The target is AN477_22195, a UPF0102 family protein from Alicyclobacillus. Its binding site spanned a helix near the N-terminus and neighboring strands, and the binder was a nanobody, numbered here sequentially along its chain. All structures and binding outcomes below are computed predictions, with no measurements behind them.

Target sequence: MNDRQLLGRAGEEFVERYLGSCLGWNIVSRNWRCAAGELDLVAIEHECLVIVEVRTRRGIETGRAVEAVDRKKLRQLYRVIPFFLAAFQSLSQLPLRLDVVALHIEHWTVQELTHVRNALILDLLYS

Starting nanobody: QVQLVESGGGLVQPGRSLRLSCAASGYTISSDYMAWYRQAPGKQRELVASITSAGLLYYADSVKGRFTISRDNGKNTVYLQMNSLKPEDTAVYYCNVYLLQYWGQGTQVTVSS

Here is the predicted structure of the unmutated complex.
């Protein structure tokens, strides 16, 4: 496993623990995989099902780069989410949300955490 | 039987240092996420510092540059070195081990002139 992969996994561990222990969210799944792709974290905040995309960066990043979810990632998420809901049918009735948690990391220390709630999801385009 | 024991708190003057310890028995802490939280009277418990199993560190903005979390696997203990203490740091400090869902009893830190 290369340094980028190690850092990414360490960041995901941190975010899971932060959401669970600090914010009190119910962690449903981590690194969930299916034929269509994977989801970093899935959690419940109150009665909202939250897909959490975790990003780790080294060096200086702008707020816009941290907040954006590119179209390729959105297409991947839209392909994966139906498989997840089929596997977890009891959760399929909950409101669904995408969040991004972006970590700025230097020298194996989190310098900044940015939590973007309700990152863009194009659910309504399919109705 | 698993226990987490916090120690090292006390009454100190502003600008002084304290070192908190969280010693574990019945559980090996090197493989887990460890965190220090604090709670002041009338306030919510807040995350102060943490270290992941892989060694990724986090510090709250209010303590960056003054506090350091570390782990000694040989002693099965996690530390919080607190330098340049301020009255705002007054709180009960708790260590937390995520996989155990366990909290210690806490140790009081009071910073007052």
């Amino acid at each position: 496993m290369n340094d980028r992969q190690l850092l990414g996994r360490a960041g995901e561990e941190f975010v899971e623990r932060y959401l669970g222990s600090c914010l009190g969210w119910n962690i449903v799944s981590r690194n969930w995989r299916c034929a269509a792709g994977e989801l970093d974290l899935v959690a419940i905040e109150h009665e909202c099902l939250v897909i959490v995309e975790v990003r780790t960066r080294r060096g200086i990043e702008t707020g816009r780069a941290v907040e954006a979810v590119d179209r390729k990632k959105l297409r991947q998420l839209y392909r994966v989410i139906p498989f997840f809901l089929a596997a977890f049918q009891s959760l399929s009735q909950l409101p669904l949300r995408l969040d991004v948690v972006a970590l700025h990391i230097e020298h194996w220390t989190v310098q900044e955490l940015t939590h973007v709630r309700n990152a863009l999801i194009l659910d309504l385009l399919y109705s | 039987q698993v226990q987490l024991v916090e120690s090292g708190g006390g009454l100190v003057q502003p600008g002084r240092s304290l070192r908190l310890s969280c010693a574990a028995s019945g559980y090996t802490i090197s493989s887990d996420y460890m965190a220090w939280y604090r709670q002041a009277p009338g306030k919510q418990r807040e995350l102060v510092a943490s270290i992941t199993s892989a060694g990724l560190l986090y510090y709250a903005d209010s303590v960056k540059g003054r506090f350091t979390i570390s782990r000694d696997n040989g002693k099965n203990t996690v530390y919080l070195q607190m330098n340049s203490l301020k009255p705002e740091d007054t709180a009960v400090y708790y260590c937390n081990v995520y996989l155990l869902q366990y909290w210690g009893q806490g140790t009081q830190v009071t910073v007052s002139s």

The target's helix presented A10, E13, F14, E16 and R17, beside a strand and loop holding I105, W108, T109 and V110. Each step changed the baseline, the best nanobody so far.

## Step 1: L56K

Binder L56, in CDR2, packed against target A10, I105, W108, T109 and V110. The L56K variant's predicted engagement with the target faded sharply, and no reliable binding mode emerged. This largely nonpolar patch probably could not accommodate lysine's charge.

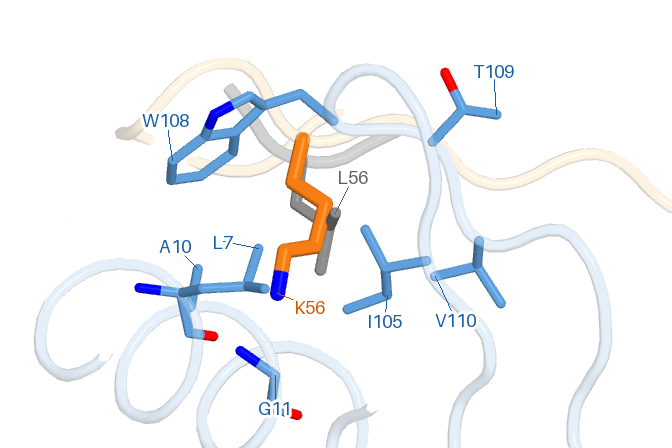
L56K overlaid on the earlier pose near target A10, I105 and W108, with the old side chain gray, the new one orange and target residues blue. Here and below, any dashes link polar atoms that lie close in one sampled model; the text goes by what most predictions agree on, which may be fewer bonds.

## Step 2: Y33E

In CDR1, Y33 rested on target R17. The Y33E binder was predicted to outperform the baseline, and replaced it. Glutamate formed a salt bridge with R17, and both packed against and made backbone hydrogen bonds to E13 and R17. Binder Y37 and N96 also gained hydrogen bonds to R17, while binder L47 met target C22. This polar network plausibly outweighed repulsion from the nearby E13.

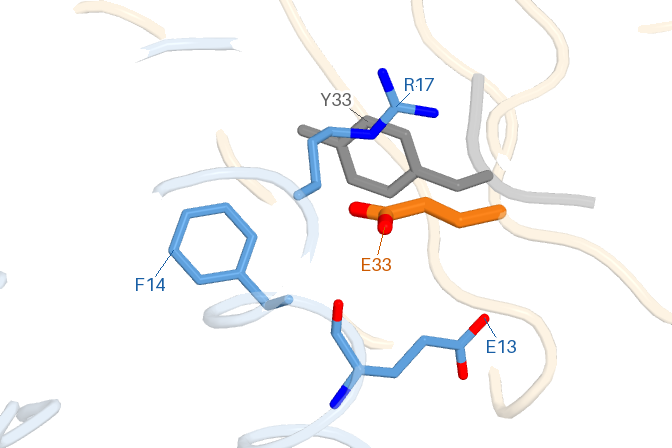
Y33E beside target E13, F14 and R17.

## Step 3: E33K/L56E

E33K/L56E altered both the partner of target R17 and the leucine on the nonpolar patch. The variant performed far worse than the baseline in the prediction, with no dependable pose. Lysine facing arginine or a buried glutamate could each be responsible.

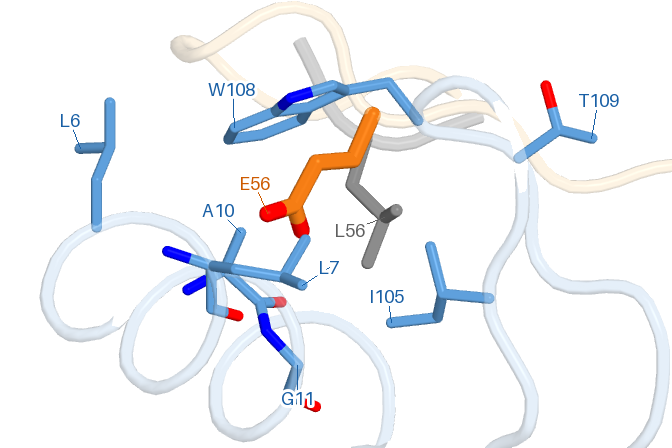
L56E overlaid on the earlier pose near target A10, I105 and W108.

## Step 4: E33D

E33D shortened the side chain that bridged to target R17. Predicted binding worsened greatly. Aspartate lost the salt bridge but stayed near the like-charged E13, and binder S53 lost its backbone hydrogen bond to E13. In this pose, the acid apparently paid for repulsion without compensation.

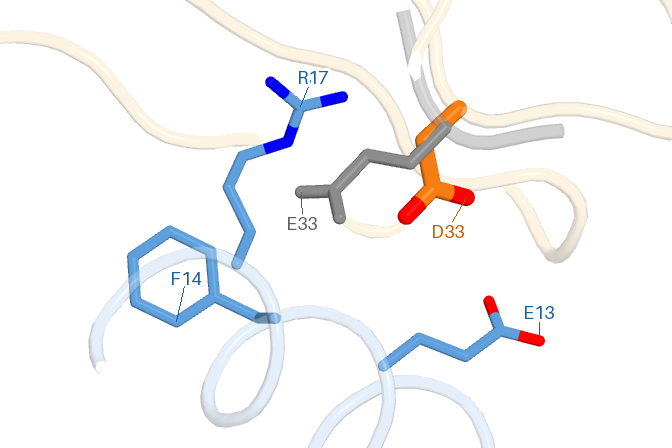
E33D with target E13, F14 and R17.

## Step 5: L57H/Y59L

Binder L57 paired its backbone with target W108 and V110, and both L57 and Y59 leaned on T109. With L57H/Y59L, engagement likely fell steeply. The complex could not be modelled with confidence, leaving each change's role unknown.

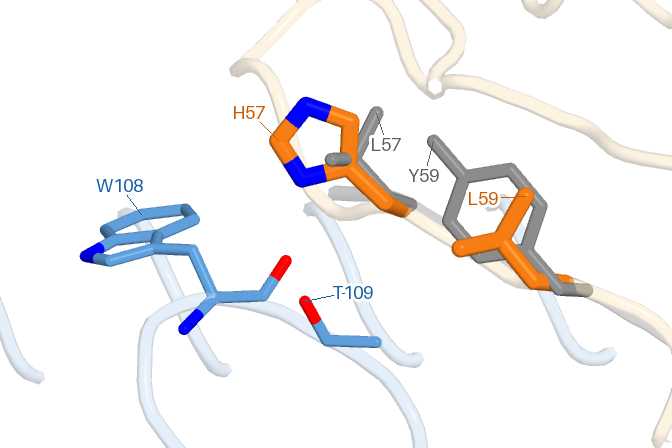
L57H/Y59L near target W108 and T109.

## Step 6: S53A/L56D

S53A/L56D removed a hydroxyl that hydrogen-bonded to target E13 and put an acid in place of the leucine on the nonpolar patch. The binder was predicted to underperform the baseline badly, and its placement was uncertain. A charge at 56 was again a suspect, though the lost hydroxyl may also have mattered.

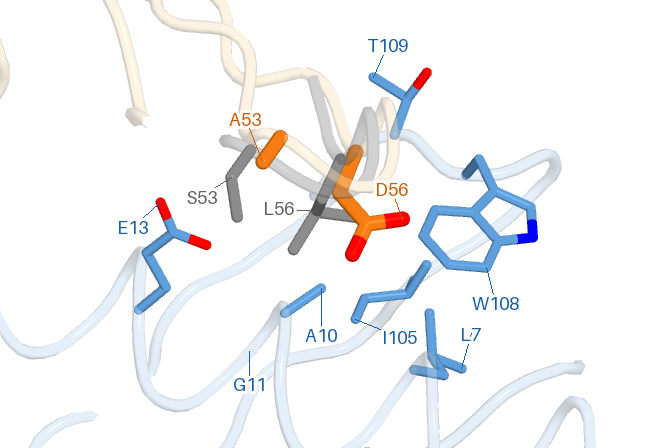
S53A/L56D overlaid on the earlier pose near target A10, E13 and W108.

## Step 7: Y98F

In the baseline, CDR3 residue Y98 lay against target E16 and R17 and hydrogen-bonded to E16. Against the target, Y98F was computed to perform worse. Phenylalanine kept the packing but lost the bond, suggesting that the hydroxyl contributed.

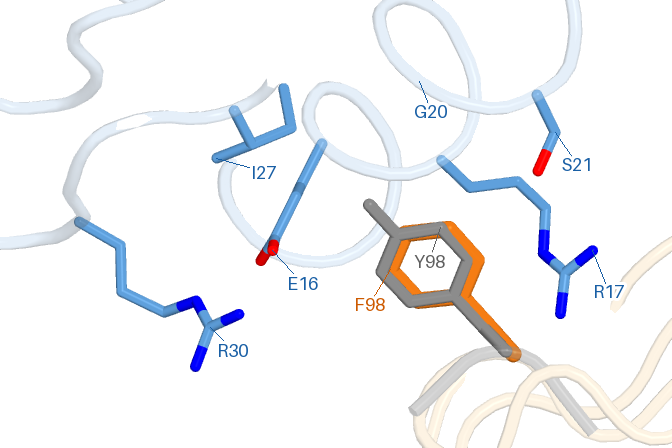
Y98F beside target E16 and R17.

## Step 8: S50V

S50, in CDR2, only grazed target F14 and R17. Modelled binding with S50V worsened greatly. Valine packed on both, but binder T52 lost its contacts with E13 and F14, and E33 its backbone bond to R17. The branched side chain may have pushed its neighbors off the helix.

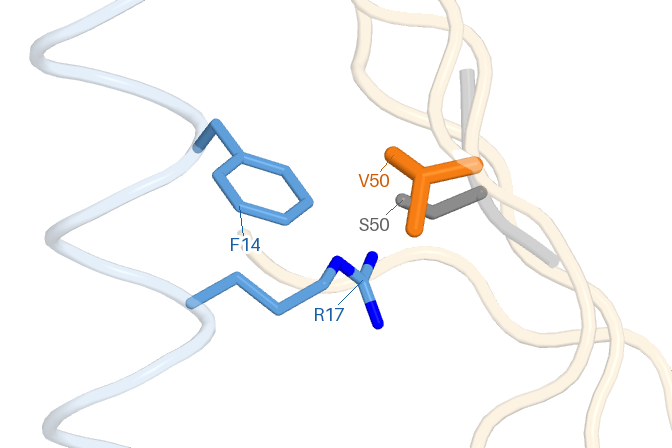
S50V with target F14 and R17.

## Step 9: E33Y/T52H

E33Y/T52H returned the salt-bridging glutamate to tyrosine and enlarged T52, which sat against target E13 and F14. Predicted engagement faded markedly. Tyrosine packed on E13, F14 and R17, while histidine touched A10 and hydrogen-bonded to E13. However, the salt bridge and both bonds from binder S53 to E13 disappeared, probably a poor trade.

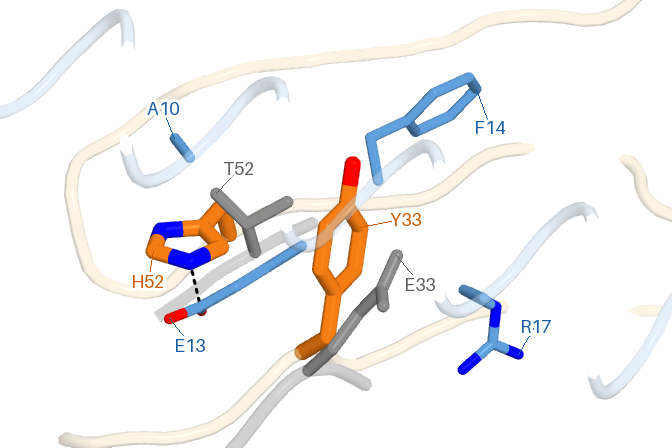
E33Y/T52H among target A10, E13, F14 and R17.

## Step 10: G55R

G55, in CDR2, made only glancing contact with target W108. The G55R binder was predicted to fall far short of the baseline. Arginine likewise only brushed W108, and binder L47 lost contact with target C22. These small differences do not explain so large a drop.

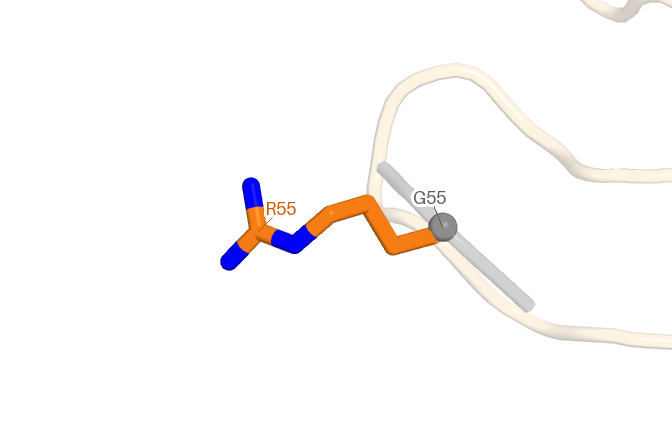
G55R, with no target residue close enough to draw.

## Step 11: G55I

G55I put a branched, nonpolar residue at the same glycine near target W108. This variant performed far worse in the prediction and had no convincing pose. Two such different replacements faring poorly suggested that the loop needed a backbone shape that glycine adopts more easily.

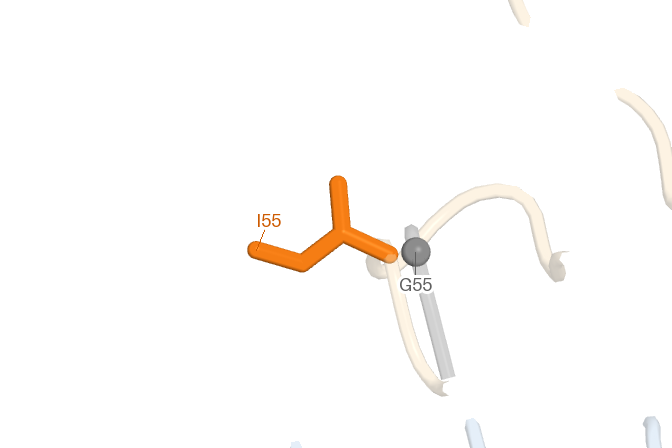
G55I, with no target residue within drawing range.

## Step 12: L99R

L99, in CDR3, had no consistent contact with the target. Predicted binding with L99R improved, and the change was carried forward with Y33E. The arginine's only evident interaction was an approach to the like-charged target R30, which does not explain the gain. Longer-range attraction to target E16 is one possibility.

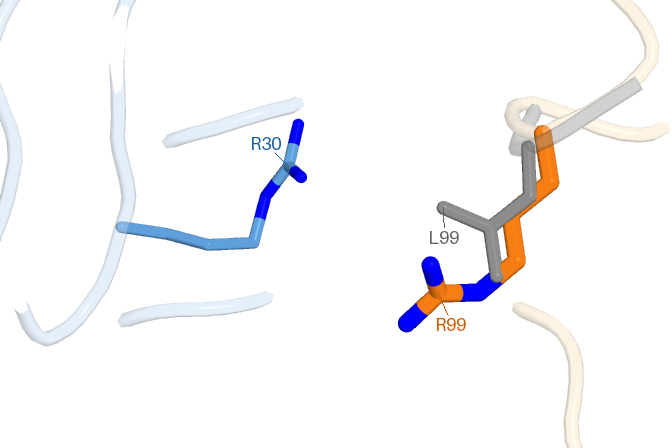
L99R near target R30.

## Step 13: T52L

T52L placed a larger, nonpolar residue where threonine met target E13 and F14. The variant's engagement likely weakened severely. Leucine kept both contacts, but binder A35 lost its packing on target R17, and Y98 its bond to E16. Extra bulk may have shifted the nanobody along the helix.

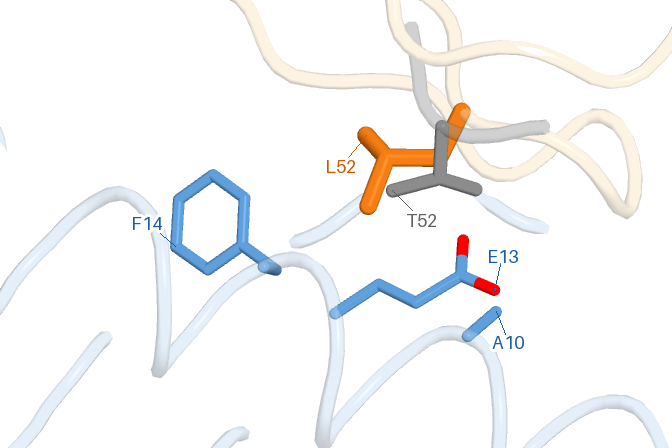
T52L beside target A10, E13 and F14.

## Step 14: E33W/Y58V

E33W/Y58V replaced the partner of target R17 and shrank Y58, which covered target F14 and V110. The binder was predicted to underperform the baseline by a wide margin, without a trustworthy pose. Crowding at 33 and lost aromatic packing at 58 were both plausible causes.

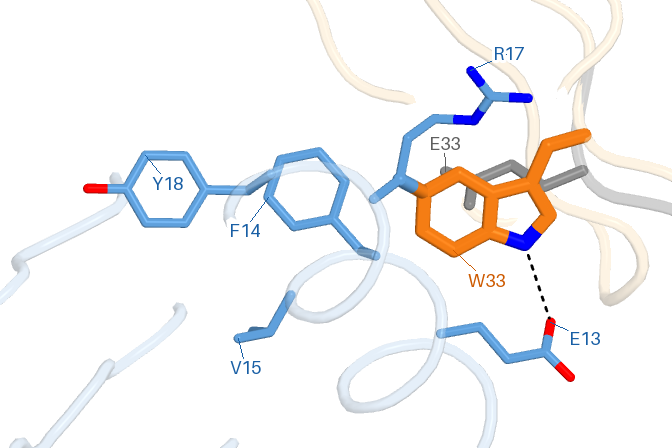
E33W near target E13, F14, R17 and Y18.

## Step 15: Y98V

Y98V removed both the ring and the hydroxyl that engaged target E16 and R17. The variant was computed to perform worse than the baseline. Valine reached only R17, and binder E33, A35 and Y37 each lost an interaction with that arginine. A new hydrogen bond from binder Q101 to target S21 apparently did not compensate. As with Y98F, the bond to E16 was gone.

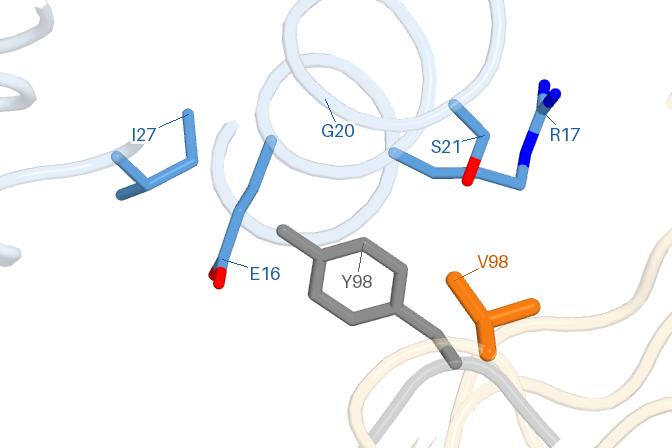
Y98V with target E16, R17 and S21.

## Step 16: S53Y/A54F

Binder S53 hydrogen-bonded to target E13, and A54 touched W108. With S53Y/A54F, predicted binding worsened greatly. Tyrosine kept only the backbone bond to E13. Phenylalanine left W108 for L6, R9, A10 and E13, and both it and binder T52 gained bonds to E13. The added contacts leave the drop unexplained, although losing the serine hydroxyl may have contributed.

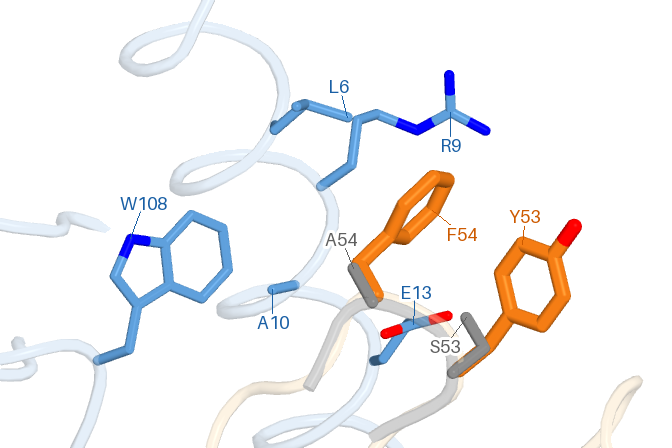
S53Y/A54F near target R9, A10, E13 and W108.

## Step 17: E33D/A54L

E33D/A54L shortened the acid facing target R17 and enlarged the alanine beside W108. Engagement likely remained steady, and the baseline was kept. This time aspartate did form the salt bridge with R17, without the close approach to E13. Leucine packed on target R9, A10 and E13, and binder T52 gained a bond to E13. Because E33D alone had fared so poorly, A54L appeared to compensate, perhaps by adjusting the pose.

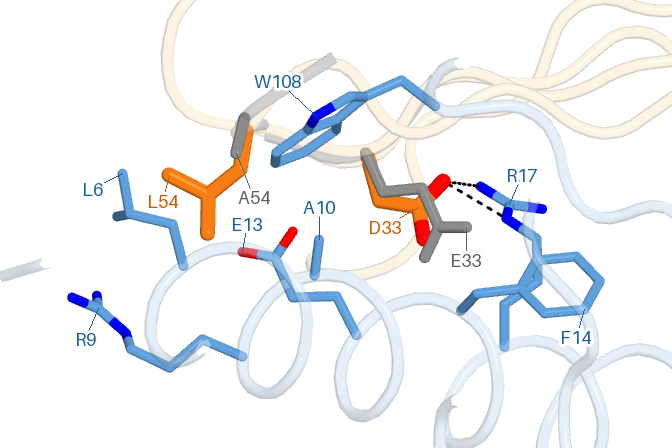
E33D/A54L among target R9, A10, E13 and R17.

## Step 18: E33Q/L57T

E33Q/L57T neutralized the acid between target E13 and R17 and made polar the leucine resting on T109. The binder was predicted to outperform the baseline, and both changes were kept. Glutamine hydrogen-bonded to R17 and the backbone of E13, giving up the salt bridge but also the repulsion. Threonine preserved the backbone pairing with W108 and V110 and added bonds to T109 and the W108 backbone. Binder Y98 now bonded to the backbone of target E16. Either change could account for the gain, since neither was tested alone.

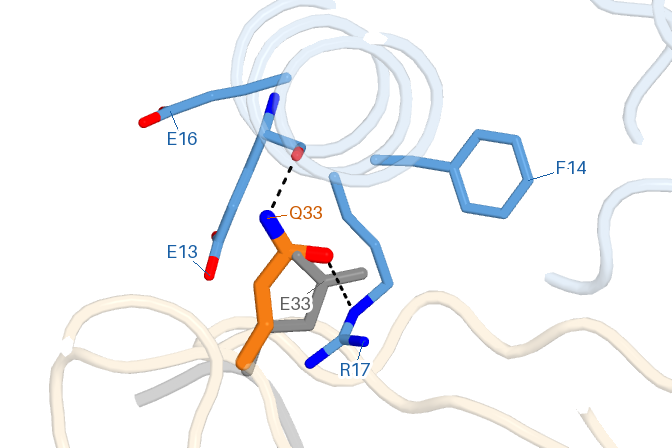
E33Q with target E13, F14, E16 and R17.

## What the predictions favor

The best design overall was Y33Q/L57T/L99R, with a confidently modelled interface and far better predicted binding than the starting nanobody.

Final nanobody: QVQLVESGGGLVQPGRSLRLSCAASGYTISSDQMAWYRQAPGKQRELVASITSAGLTYYADSVKGRFTISRDNGKNTVYLQMNSLKPEDTAVYYCNVYRLQYWGQGTQVTVSS

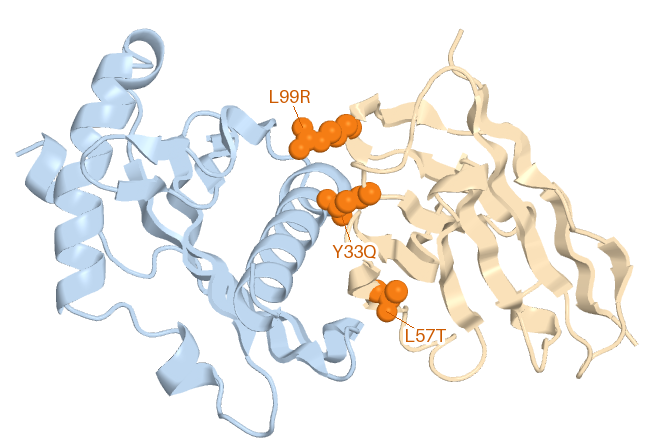
The whole final complex, with the target pale blue, the binder pale orange and side chains that differ from the start as orange spheres.

Along the target's helix, the predictions favor polar partners for its charged residues. Binder position 33 suited glutamine or glutamate reaching R17, while aspartate kept pace only alongside A54L. The small residues S50, T52 and S53 were best left alone, and position 98 preferred tyrosine, whose hydroxyl could bond to E16. Arginine suited position 99, and in the final model it formed a salt bridge with target E16 despite lying against R30.

At the target's strand and loop, they favor nonpolar L56 against I105, W108 and V110, and backbone pairing through position 57, where threonine added hydrogen bonds. The best design also kept Y58 over target F14 and V110 and Y59 on T109, though neither was changed alone.

The predictions argue against a charge at 56, replacing G55, and added bulk at 50 or 52. Extra contacts in one place were no guarantee of better predicted binding, especially when they cost existing interactions with target E13, E16 or R17.